The surface this binder covers is a largely helical patch on a pectinesterase inhibitor domain-containing protein from asterids, where tryptophans sit among polar and charged side chains. The binder is a 126-residue nanobody, numbered sequentially along its chain rather than by an antibody scheme.

The target sequence: MARPSLRLLSLTLFILYSADITKSTVPTNFIEASCSATRHPELCVKSLSIHANAIQKNPYILTQTALTVSLALAESTKANMLKLTSIKGLKAPEYGALKDCLDQIDDSVDRLSQSIREIEKLSEAQGEDFMWHKSNVQTWSSSALTDIKTCEEGFSGQTLDGKIKASVQGQVTNVEQLISNALALIKQCEAKH

The starting nanobody: QVQLVESGGGLVQAGGSLRLSCAVSGRTFRINPVGWFRQAPGKEREFVATITPNGAYALYADSVKGRFTISRDTAKNMVFLQMNSLKIEDTALYYCAVGKDGGSTIARLPSDYGYWGQGTQVTVSS

Co-folded model of the target and the binder:
Amino acid sequence: MARPSLRLLSLTLFILYSADITKSTVPTNFIEASCSATRHPELCVKSLSIHANAIQKNPYILTQTALTVSLALAESTKANMLKLTSIKGLKAPEYGALKDCLDQIDDSVDRLSQSIREIEKLSEAQGEDFMWHKSNVQTWSSSALTDIKTCEEGFSGQTLDGKIKASVQGQVTNVEQLISNALALIKQCEAKH
Amino acid sequence: QVQLVESGGGLVQAGGSLRLSCAVSGRTFRINPVGWFRQAPGKEREFVATITPNGAYALYADSVKGRFTISRDTAKNMVFLQMNSLKIEDTALYYCAVGKDGGSTIARLPSDYGYWGQGTQVTVSS
């Protein structure tokens, strides 16, 4: 009858505990510090930590990644809403809210795509050019956020309570929060010398 | 659908001031830069000034720095060009323009702009 020794079990538990602490602490310190100023810091860390190797300590890659994650969820949300517009028994107010929100999400996707491309120019810019590109990224990302908030407000009435609202509302709120976090990270970007 | 209407041009003596206005319709105003260009007879259209969508930053041609100020009023969908210390060489037809959708460059060239007004004449006399 083979039994592991008490010291062997303790060493195994210590190794597993140490690995978890080291893994979670070292690769995410920059992300955690950057996210602390966002309105949704836990979501910020969760959404970005899986990209820690690509981000390293680069604030431009951090910000571009935050926008890219936001874009991916916005596109997924759009695809879900498109499917819902074709279901049987869809009420007229529900169809109207979905259609209006799809228009908002389409614009939001375009604005996020603009911001993602502009980050590359921002990372290489100095002086007036830096401030110009930063203003563009902020403007387009803020417009994308406004689009999502408008979509969310379109579902806020109790007359829309139901399965359609329930199926999209969580995604819309998550997109809103991801873009809000990205805006806070854009604000932290500063010019190089 | 974007429309731009310039106003405020006229005749003024050298050293005087004018304020140009540009009324801009549509969503494009809020997300794109707005610029002023000018064209004197027999010359190509030249950059004067441009302002970011949020109004935070402006860029100027060297020939007008310190004399002209561009500003925007988002609530009124208006952009302004305050022109001080006017010179005879400032005489031109002044155009308001809105940047192209999807543009990401510093908007100093006419090709960076997708929508144009019909222009307002500024004439500076000696």
């Amino acid at each position: 009858m083979a039994r592991p020794s008490l010291r062997l079990l303790s060493l195994t538990l210590f190794i597993l505990y140490s690995a978890d602490i080291t893994k979670s602490t070292v690769p995410t310190n920059f992300i955690e510090a950057s996210c602390s100023a966002t309105r949704h810091p836990e979501l910020c860390v969760k959404s970005l930590s899986i990209h820690a190797n690509a981000i390293q300590k680069n604030p431009y890659i951090l910000t571009q990644t935050a926008l890219t994650v936001s874009l991916a969820l916005a596109e997924s949300t759009k695809a879900n809403m498109l499917k819902l517009t074709s279901i049987k028994g869809l009420k007229a107010p529900e169809y109207g809210a979905l259609k209006d929100c799809l228009d908002q999400i389409d614009d939001s996707v375009d604005r996020l795509s603009q911001s993602i491309r502009e980050i590359e120019k921002l990372s290489e810019a100095q002086g007036e050019d830096f401030m110009w590109h930063k203003s563009n990224v902020q403007t387009w990302s803020s417009s994308a956020l406004t689009d999502i908030k408008t979509c969310e407000e379109g579902f806020s009435g109790q007359t829309l309570d139901g399965k359609i609202k329930a199926s999209v509302q969580g995604q819309v709120t998550n997109v809103e929060q991801l873009i809000s976090n990205a805006l806070a990270l854009i604000k932290q970007c500063e010019a190089k010398h | 659908q974007v429309q731009l209407v310039e106003s405020g041009g006229g005749l003024v003596q050298a050293g005087g001031s004018l304020r140009l206005s540009c009324a801009v319709s549509g969503r494009t105003f809020r997300i794109n830069p707005v610029g002023w260009f000018r064209q004197a007879p027999g010359k190509e259209r030249e950059f004067v000034a441009t302002i970011t969508p949020n109004g935070a930053y402006a860029l100027y041609a060297d020939s007008v720095k310190g004399r002209f100020t561009i500003s925007r009023d988002t609530a009124k969908n208006m952009v302004f060009l305050q022109m001080n210390s006017l010179k005879i060489e400032d005489t031109a037809l002044y155009y308001c323009a809105v940047g192209k959708d999807g543009g990401s460059t510093i908007a100093r060239l006419p090709s960076d702009y997708g929508y144009w007004g019909q222009g307002t004449q500024v004439t500076v006399s000696s």

At the outset, the binder's Pro33, Thr50, Thr52, Leu59 and Ala107 surround the target's Trp132, while its CDR1 loop reaches toward the target's Arg111, Trp140 and Asp147. All structures and binding changes here come from a prediction model, and none is measured. Each variant is compared with its parent, the best design up to that point.

## Position 106

Q: Is the predicted effect of isoleucine 106 to tyrosine on affinity positive, negative or null?

A: Essentially null. In CDR3, Ile106 rests against the target's Asp129, whereas the larger tyrosine lies against His133. One contact seems to be traded for another of similar worth, and the parent stays.

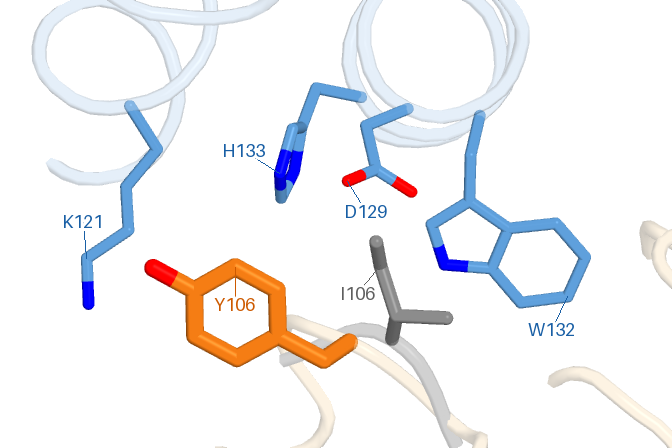
Isoleucine 106 to tyrosine near the target's Lys121, Asp129, Trp132 and His133, with the old side chain gray, the new one orange and target residues blue. Here and below, any dashes link polar atoms that lie close in one sampled model; the text counts only contacts that most of the models share.

## Position 53

Q: Does proline 53 to asparagine give the target a stronger predicted partner than the parent?

A: No, a weaker one. Pro53, in CDR2, sits against the target's Thr139, and with asparagine the model cannot place the binder reliably. A polar amide may be a poor substitute for this compact nonpolar contact. The mutation is dropped.

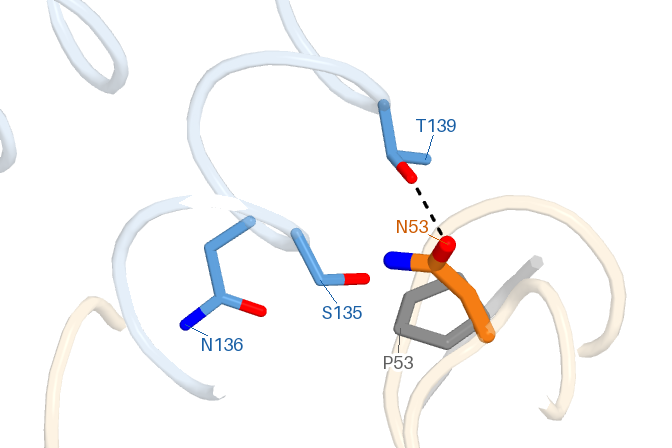
Proline 53 to asparagine beside the target's Ser135, Asn136 and Thr139.

## Positions 29 and 106

Q: Do phenylalanine 29 to arginine and isoleucine 106 to threonine together give better predicted affinity?

A: Yes, better affinity, and this variant becomes the parent. Phe29 in CDR1 has no lasting contact with the target. Arg29 forms salt bridges with the target's Asp107 and Asp147 and a hydrogen bond to Ser143, though it also comes near the like-charged Arg111. Thr106 leaves Asp129 and only grazes Trp132 and His133.

Elsewhere, the binder's Ile31 settles against Thr139 and Trp140. Its Arg27 loses the salt bridge to Asp107, and its Thr52 and Asn54 lose their contacts with Ser135. Arginine suits the acidic patch, but the gain cannot be assigned to either mutation alone.

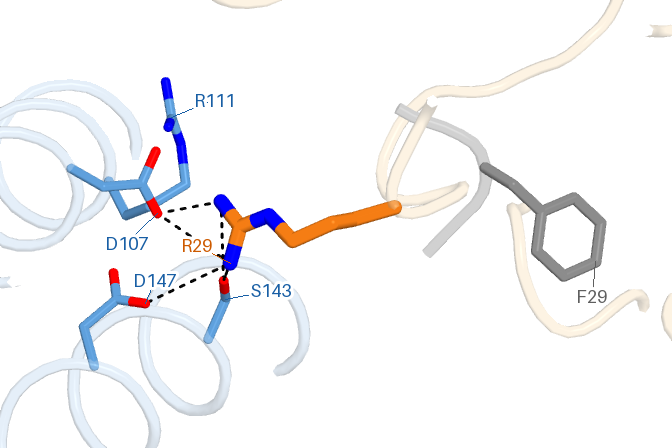
Phenylalanine 29 to arginine with the target's Asp107, Arg111, Ser143 and Asp147.

## Position 50

Q: Is the target expected to be bound less tightly after threonine 50 to tyrosine?

A: Yes, far less tightly. Thr50 in CDR2 lies directly against the target's Trp132, and the tyrosine variant has no dependable binding pose. A large ring probably takes up space that the tryptophan needs. Threonine stays.

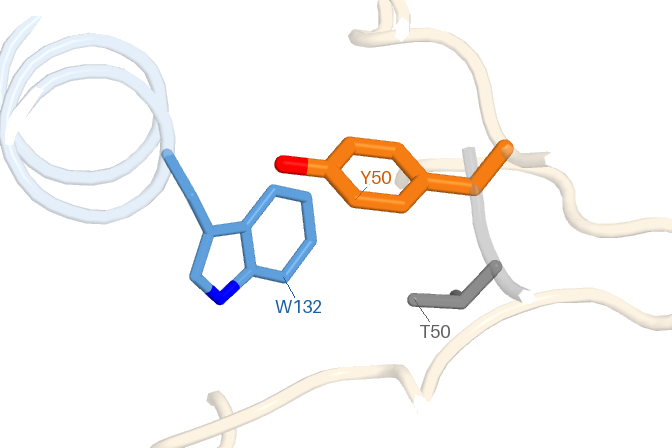
Threonine 50 to tyrosine next to the target's Trp132.

## Position 51

Q: Is the computed effect of isoleucine 51 to tyrosine positive, negative or null?

A: Strongly negative, so the parent stands. Ile51 only brushes the target's Trp132, yet replacing it leaves the complex unresolved. So faint a contact does not explain the loss. This residue usually points into a nanobody's core, and tyrosine may disturb the support beneath CDR2.

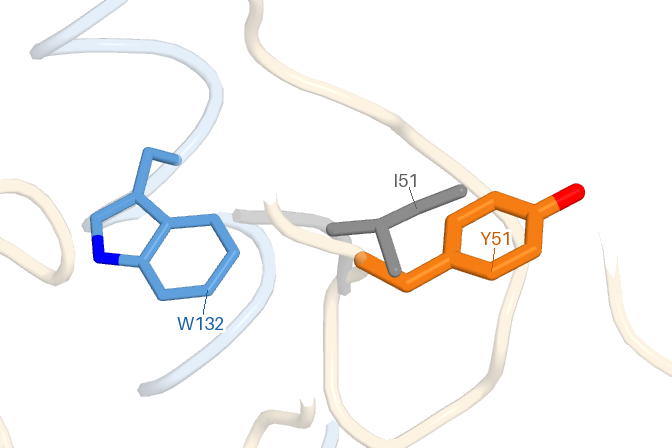
Isoleucine 51 to tyrosine near the target's Trp132.

## Position 52

Q: Does threonine 52 to leucine make the nanobody a stronger partner in the model?

A: No, a much weaker one. Thr52 is another CDR2 residue touching the target's Trp132, and with leucine no convincing arrangement emerges. Leucine is longer and lacks the hydroxyl, so crowding or lost polarity could be responsible. The mutation is not kept.

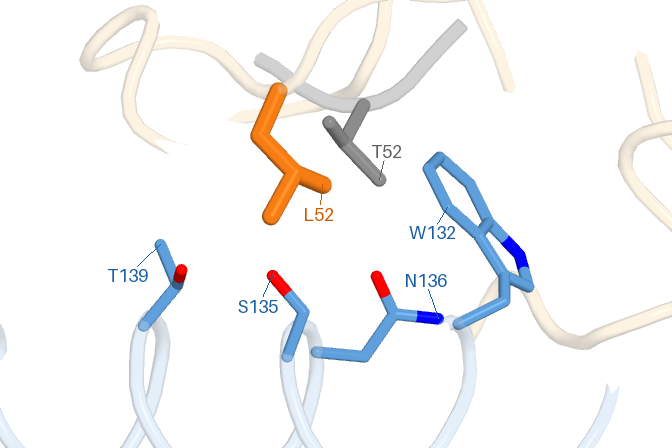
Threonine 52 to leucine among the target's Trp132, Ser135, Asn136 and Thr139.

## Position 105

Q: Does threonine 105 to phenylalanine improve on the parent's predicted affinity?

A: Yes, it improves affinity and is carried forward. Thr105 in CDR3 touches the target's Glu118, Lys121 and His133, with a backbone hydrogen bond to Trp132. Phe105 instead nestles against both Trp132 and Trp140, and the binder's Tyr57 now reaches Trp132 too.

The binder's Arg29 gives up its bonds to Ser143 and Asp147. Burying an aromatic ring against the tryptophans apparently outweighs those polar losses.

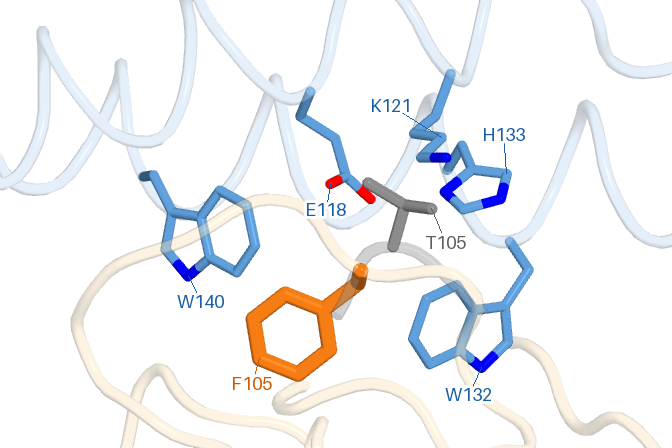
Threonine 105 to phenylalanine with the target's Glu118, Lys121, Trp132, His133 and Trp140.

## Position 108

Q: Will the modelled grip on the target loosen after arginine 108 to lysine?

A: Yes, greatly, and arginine is retained. Arg108 in CDR3 forms a salt bridge with the target's Asp129, while lysine holds no consistent contact. The backbone hydrogen bond from the binder's Asp101 to the target's Gln114 also disappears. Both side chains are positive, so arginine's longer reach and flat, hydrogen-bonding tip probably matter here.

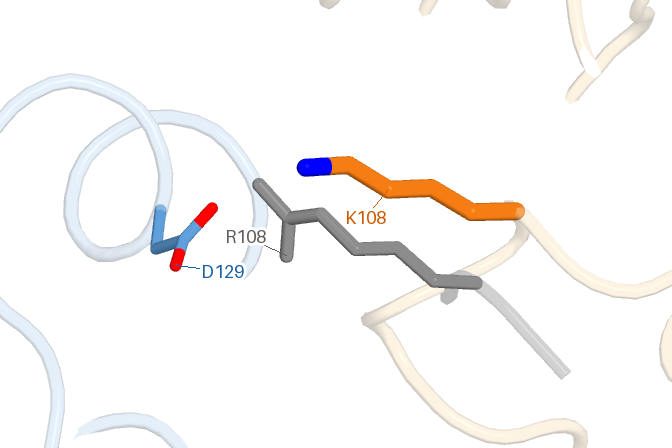
Arginine 108 to lysine beside the target's Asp129.

## Positions 52 and 105

Q: Is the joint effect of threonine 52 to isoleucine and phenylalanine 105 to tyrosine predicted to be positive, negative or null?

A: Negative, by a wide margin. In the parent, Thr52 meets the target's Trp132 and Ser135, and Phe105 meets Trp132 and Trp140. The double variant cannot be positioned with confidence and is discarded. Isoleucine may repeat leucine's problem at position 52, or tyrosine's hydroxyl may fit badly by the tryptophans, but the two effects cannot be separated.

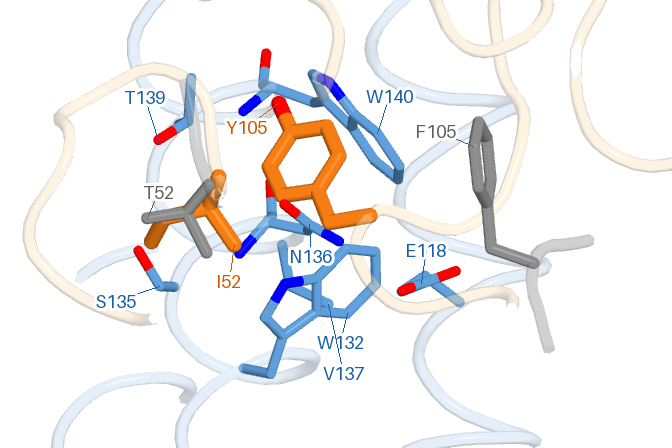
Phenylalanine 105 to tyrosine and threonine 52 to isoleucine, overlaid on the parent's pose near the target's Trp132, Ser135 and Trp140.

## Positions 31 and 103

Q: Do isoleucine 31 to leucine and glycine 103 to threonine give the target a stronger computed partner?

A: No, a far weaker one, and neither is adopted. Ile31 in CDR1 fits against the target's Arg111, Thr139 and Trp140, with a backbone hydrogen bond to Trp140. Gly103 in CDR3 just skims Arg117. With both replaced, the model finds no trustworthy pose. Leucine's different branching could spoil a close fit, or threonine could restrict a bend that glycine allows.

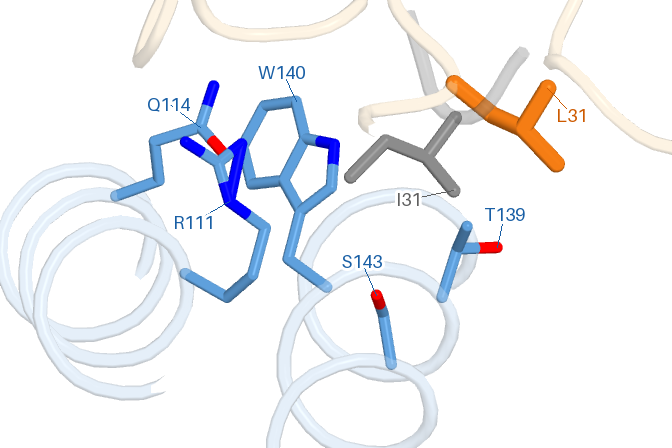
Isoleucine 31 to leucine, overlaid on the parent's pose near the target's Arg111, Thr139 and Trp140.

## Position 51 again

Q: Does isoleucine 51 to lysine give better predicted affinity than the parent has?

A: No, much poorer affinity. Ile51's light touch on the target's Trp132 again gives way to an uncertain pose. Since both an aromatic and a charged replacement fare badly, isoleucine's role is likely structural. It stays.

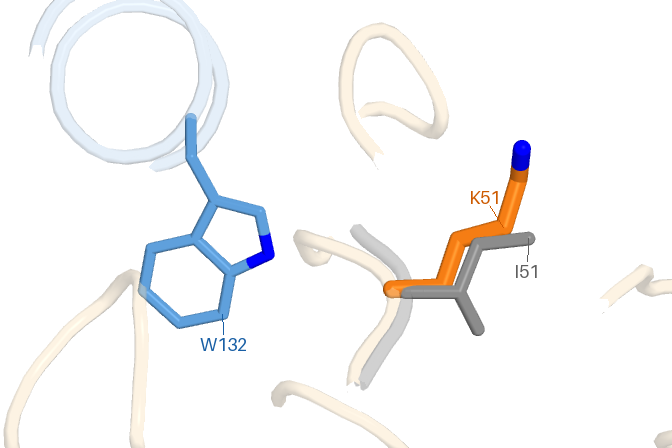
Isoleucine 51 to lysine, overlaid on the parent's pose near the target's Trp132.

## Position 53 again

Q: Is the target predicted to be held less tightly after proline 53 to alanine?

A: No, more tightly, and this is the new parent. Alanine makes only a glancing contact with the target's Thr139, where proline sits firmly, and the binder's Asp101 loses its backbone hydrogen bond to Gln114. The contacts do not account for the gain. Given the asparagine result, a small nonpolar side chain may suit this spot, with alanine perhaps letting the loop relax.

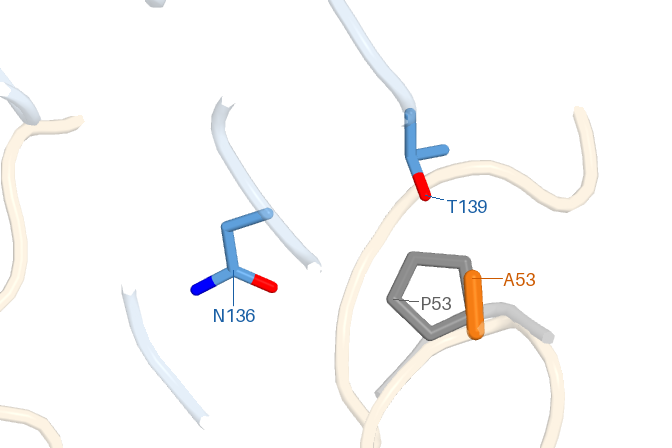
Proline 53 to alanine beside the target's Asn136 and Thr139.

## Positions 30 and 104

Q: Is the modelled effect of arginine 30 to glutamate with serine 104 to proline positive, negative or null?

A: Positive, and both mutations go forward. Position 30 in CDR1 makes no stable target contact as either residue. In CDR3, Ser104 leans on the target's Arg117, and proline extends that contact to Lys121. The binder's Asn32 also gains a hydrogen bond to Gln114.

Proline may stiffen the loop while lying against the hydrocarbon stems of those side chains, and glutamate may ease repulsion from the target's basic residues. Neither is tested alone.

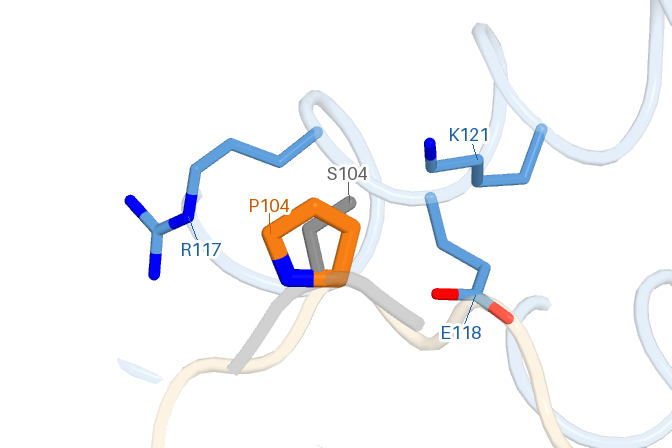
Serine 104 to proline with the target's Arg117, Glu118 and Lys121.

## Positions 57 and 105

Q: Do tyrosine 57 to phenylalanine and phenylalanine 105 to valine yield a stronger predicted partner?

A: No, a much weaker one, so the parent remains. Tyr57 in CDR2 covers the target's Met131, Trp132 and Ser135. Phe105 contacts both tryptophans and by now makes a backbone hydrogen bond to Glu118. The variant has no reliable placement. Valine may be too small to span the tryptophans, though Tyr57's missing hydroxyl could also matter.

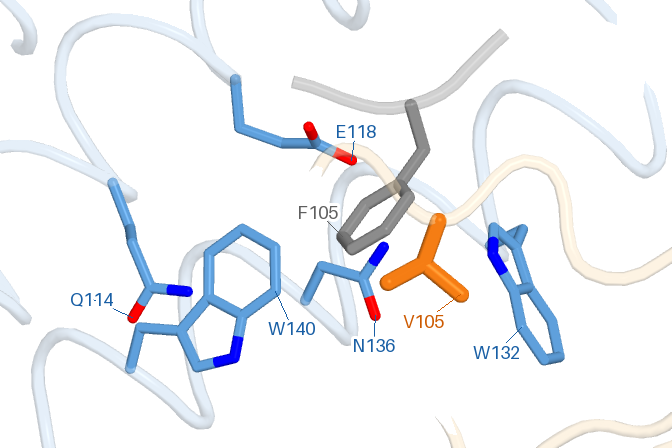
Phenylalanine 105 to valine near the target's Glu118, Trp132 and Trp140.

## Positions 102 and 105

Q: Do glycine 102 to methionine and phenylalanine 105 to histidine give better computed affinity?

A: No, far poorer affinity, and both are set aside. Gly102 in CDR3 makes a backbone hydrogen bond to the target's Arg117, whereas methionine merely brushes Gln114 and Arg117. His105 loses phenylalanine's bond to Glu118 and its snug fit with the tryptophans, only grazing Lys121, His133 and Trp140.

The binder's Pro104 also leaves Arg117 and Lys121, although its Asp101 regains the bond to Gln114. Either the added bulk or the smaller, more polar ring could be dislodging CDR3.

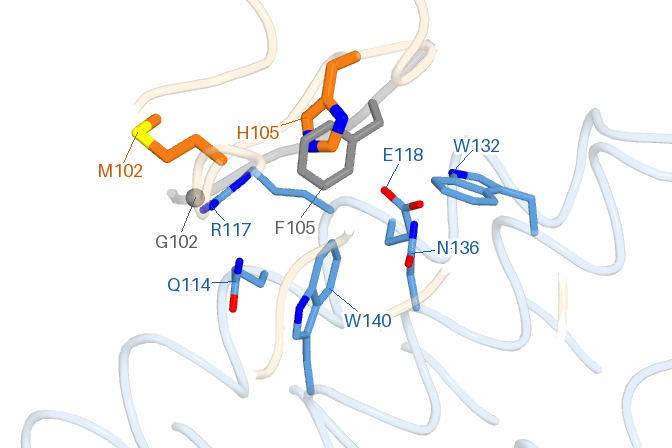
Phenylalanine 105 to histidine and glycine 102 to methionine near the target's Gln114, Arg117, Trp132 and Trp140.

## What the predictions favor

The best design carries Arg29, Glu30, Ala53, Pro104, Phe105 and Thr106. It is predicted to bind far better than the starting nanobody, with a confidently modelled interface.

Its sequence: QVQLVESGGGLVQAGGSLRLSCAVSGRTREINPVGWFRQAPGKEREFVATITANGAYALYADSVKGRFTISRDTAKNMVFLQMNSLKIEDTALYYCAVGKDGGPFTARLPSDYGYWGQGTQVTVSS

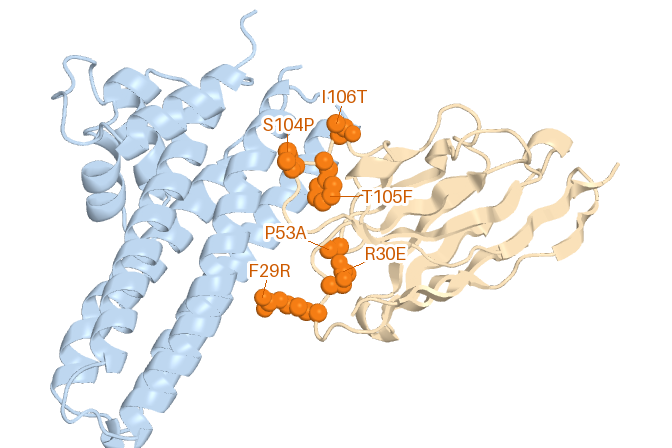
The final complex, with the target pale blue, the binder pale orange and side chains that differ from the start as orange spheres.

The predictions favor a binder built around the target's Trp132 and Trp140. The binder's Pro33, Thr50, Thr52, Tyr57, Leu59 and Ala107 enclose Trp132, Ile31 lies against Trp140, and a nonpolar aromatic ring at position 105 joins the two. Around this center, the binder's Arg108 pairs with the target's Asp129, Asn32 hydrogen-bonds to Gln114 and Trp140, and Gly102 and Pro104 meet Arg117. Arg29's salt bridges are not part of the final interface.

In CDR2, the models prefer small threonines at 50 and 52, isoleucine at 51 and alanine at 53. They argue against bulkier residues at 50 and 52, tyrosine or lysine at 51, asparagine at 53 and lysine at 108. Replacing Ile31, Tyr57, Gly102, Gly103 or Phe105 also looks risky, though that evidence comes from paired mutations.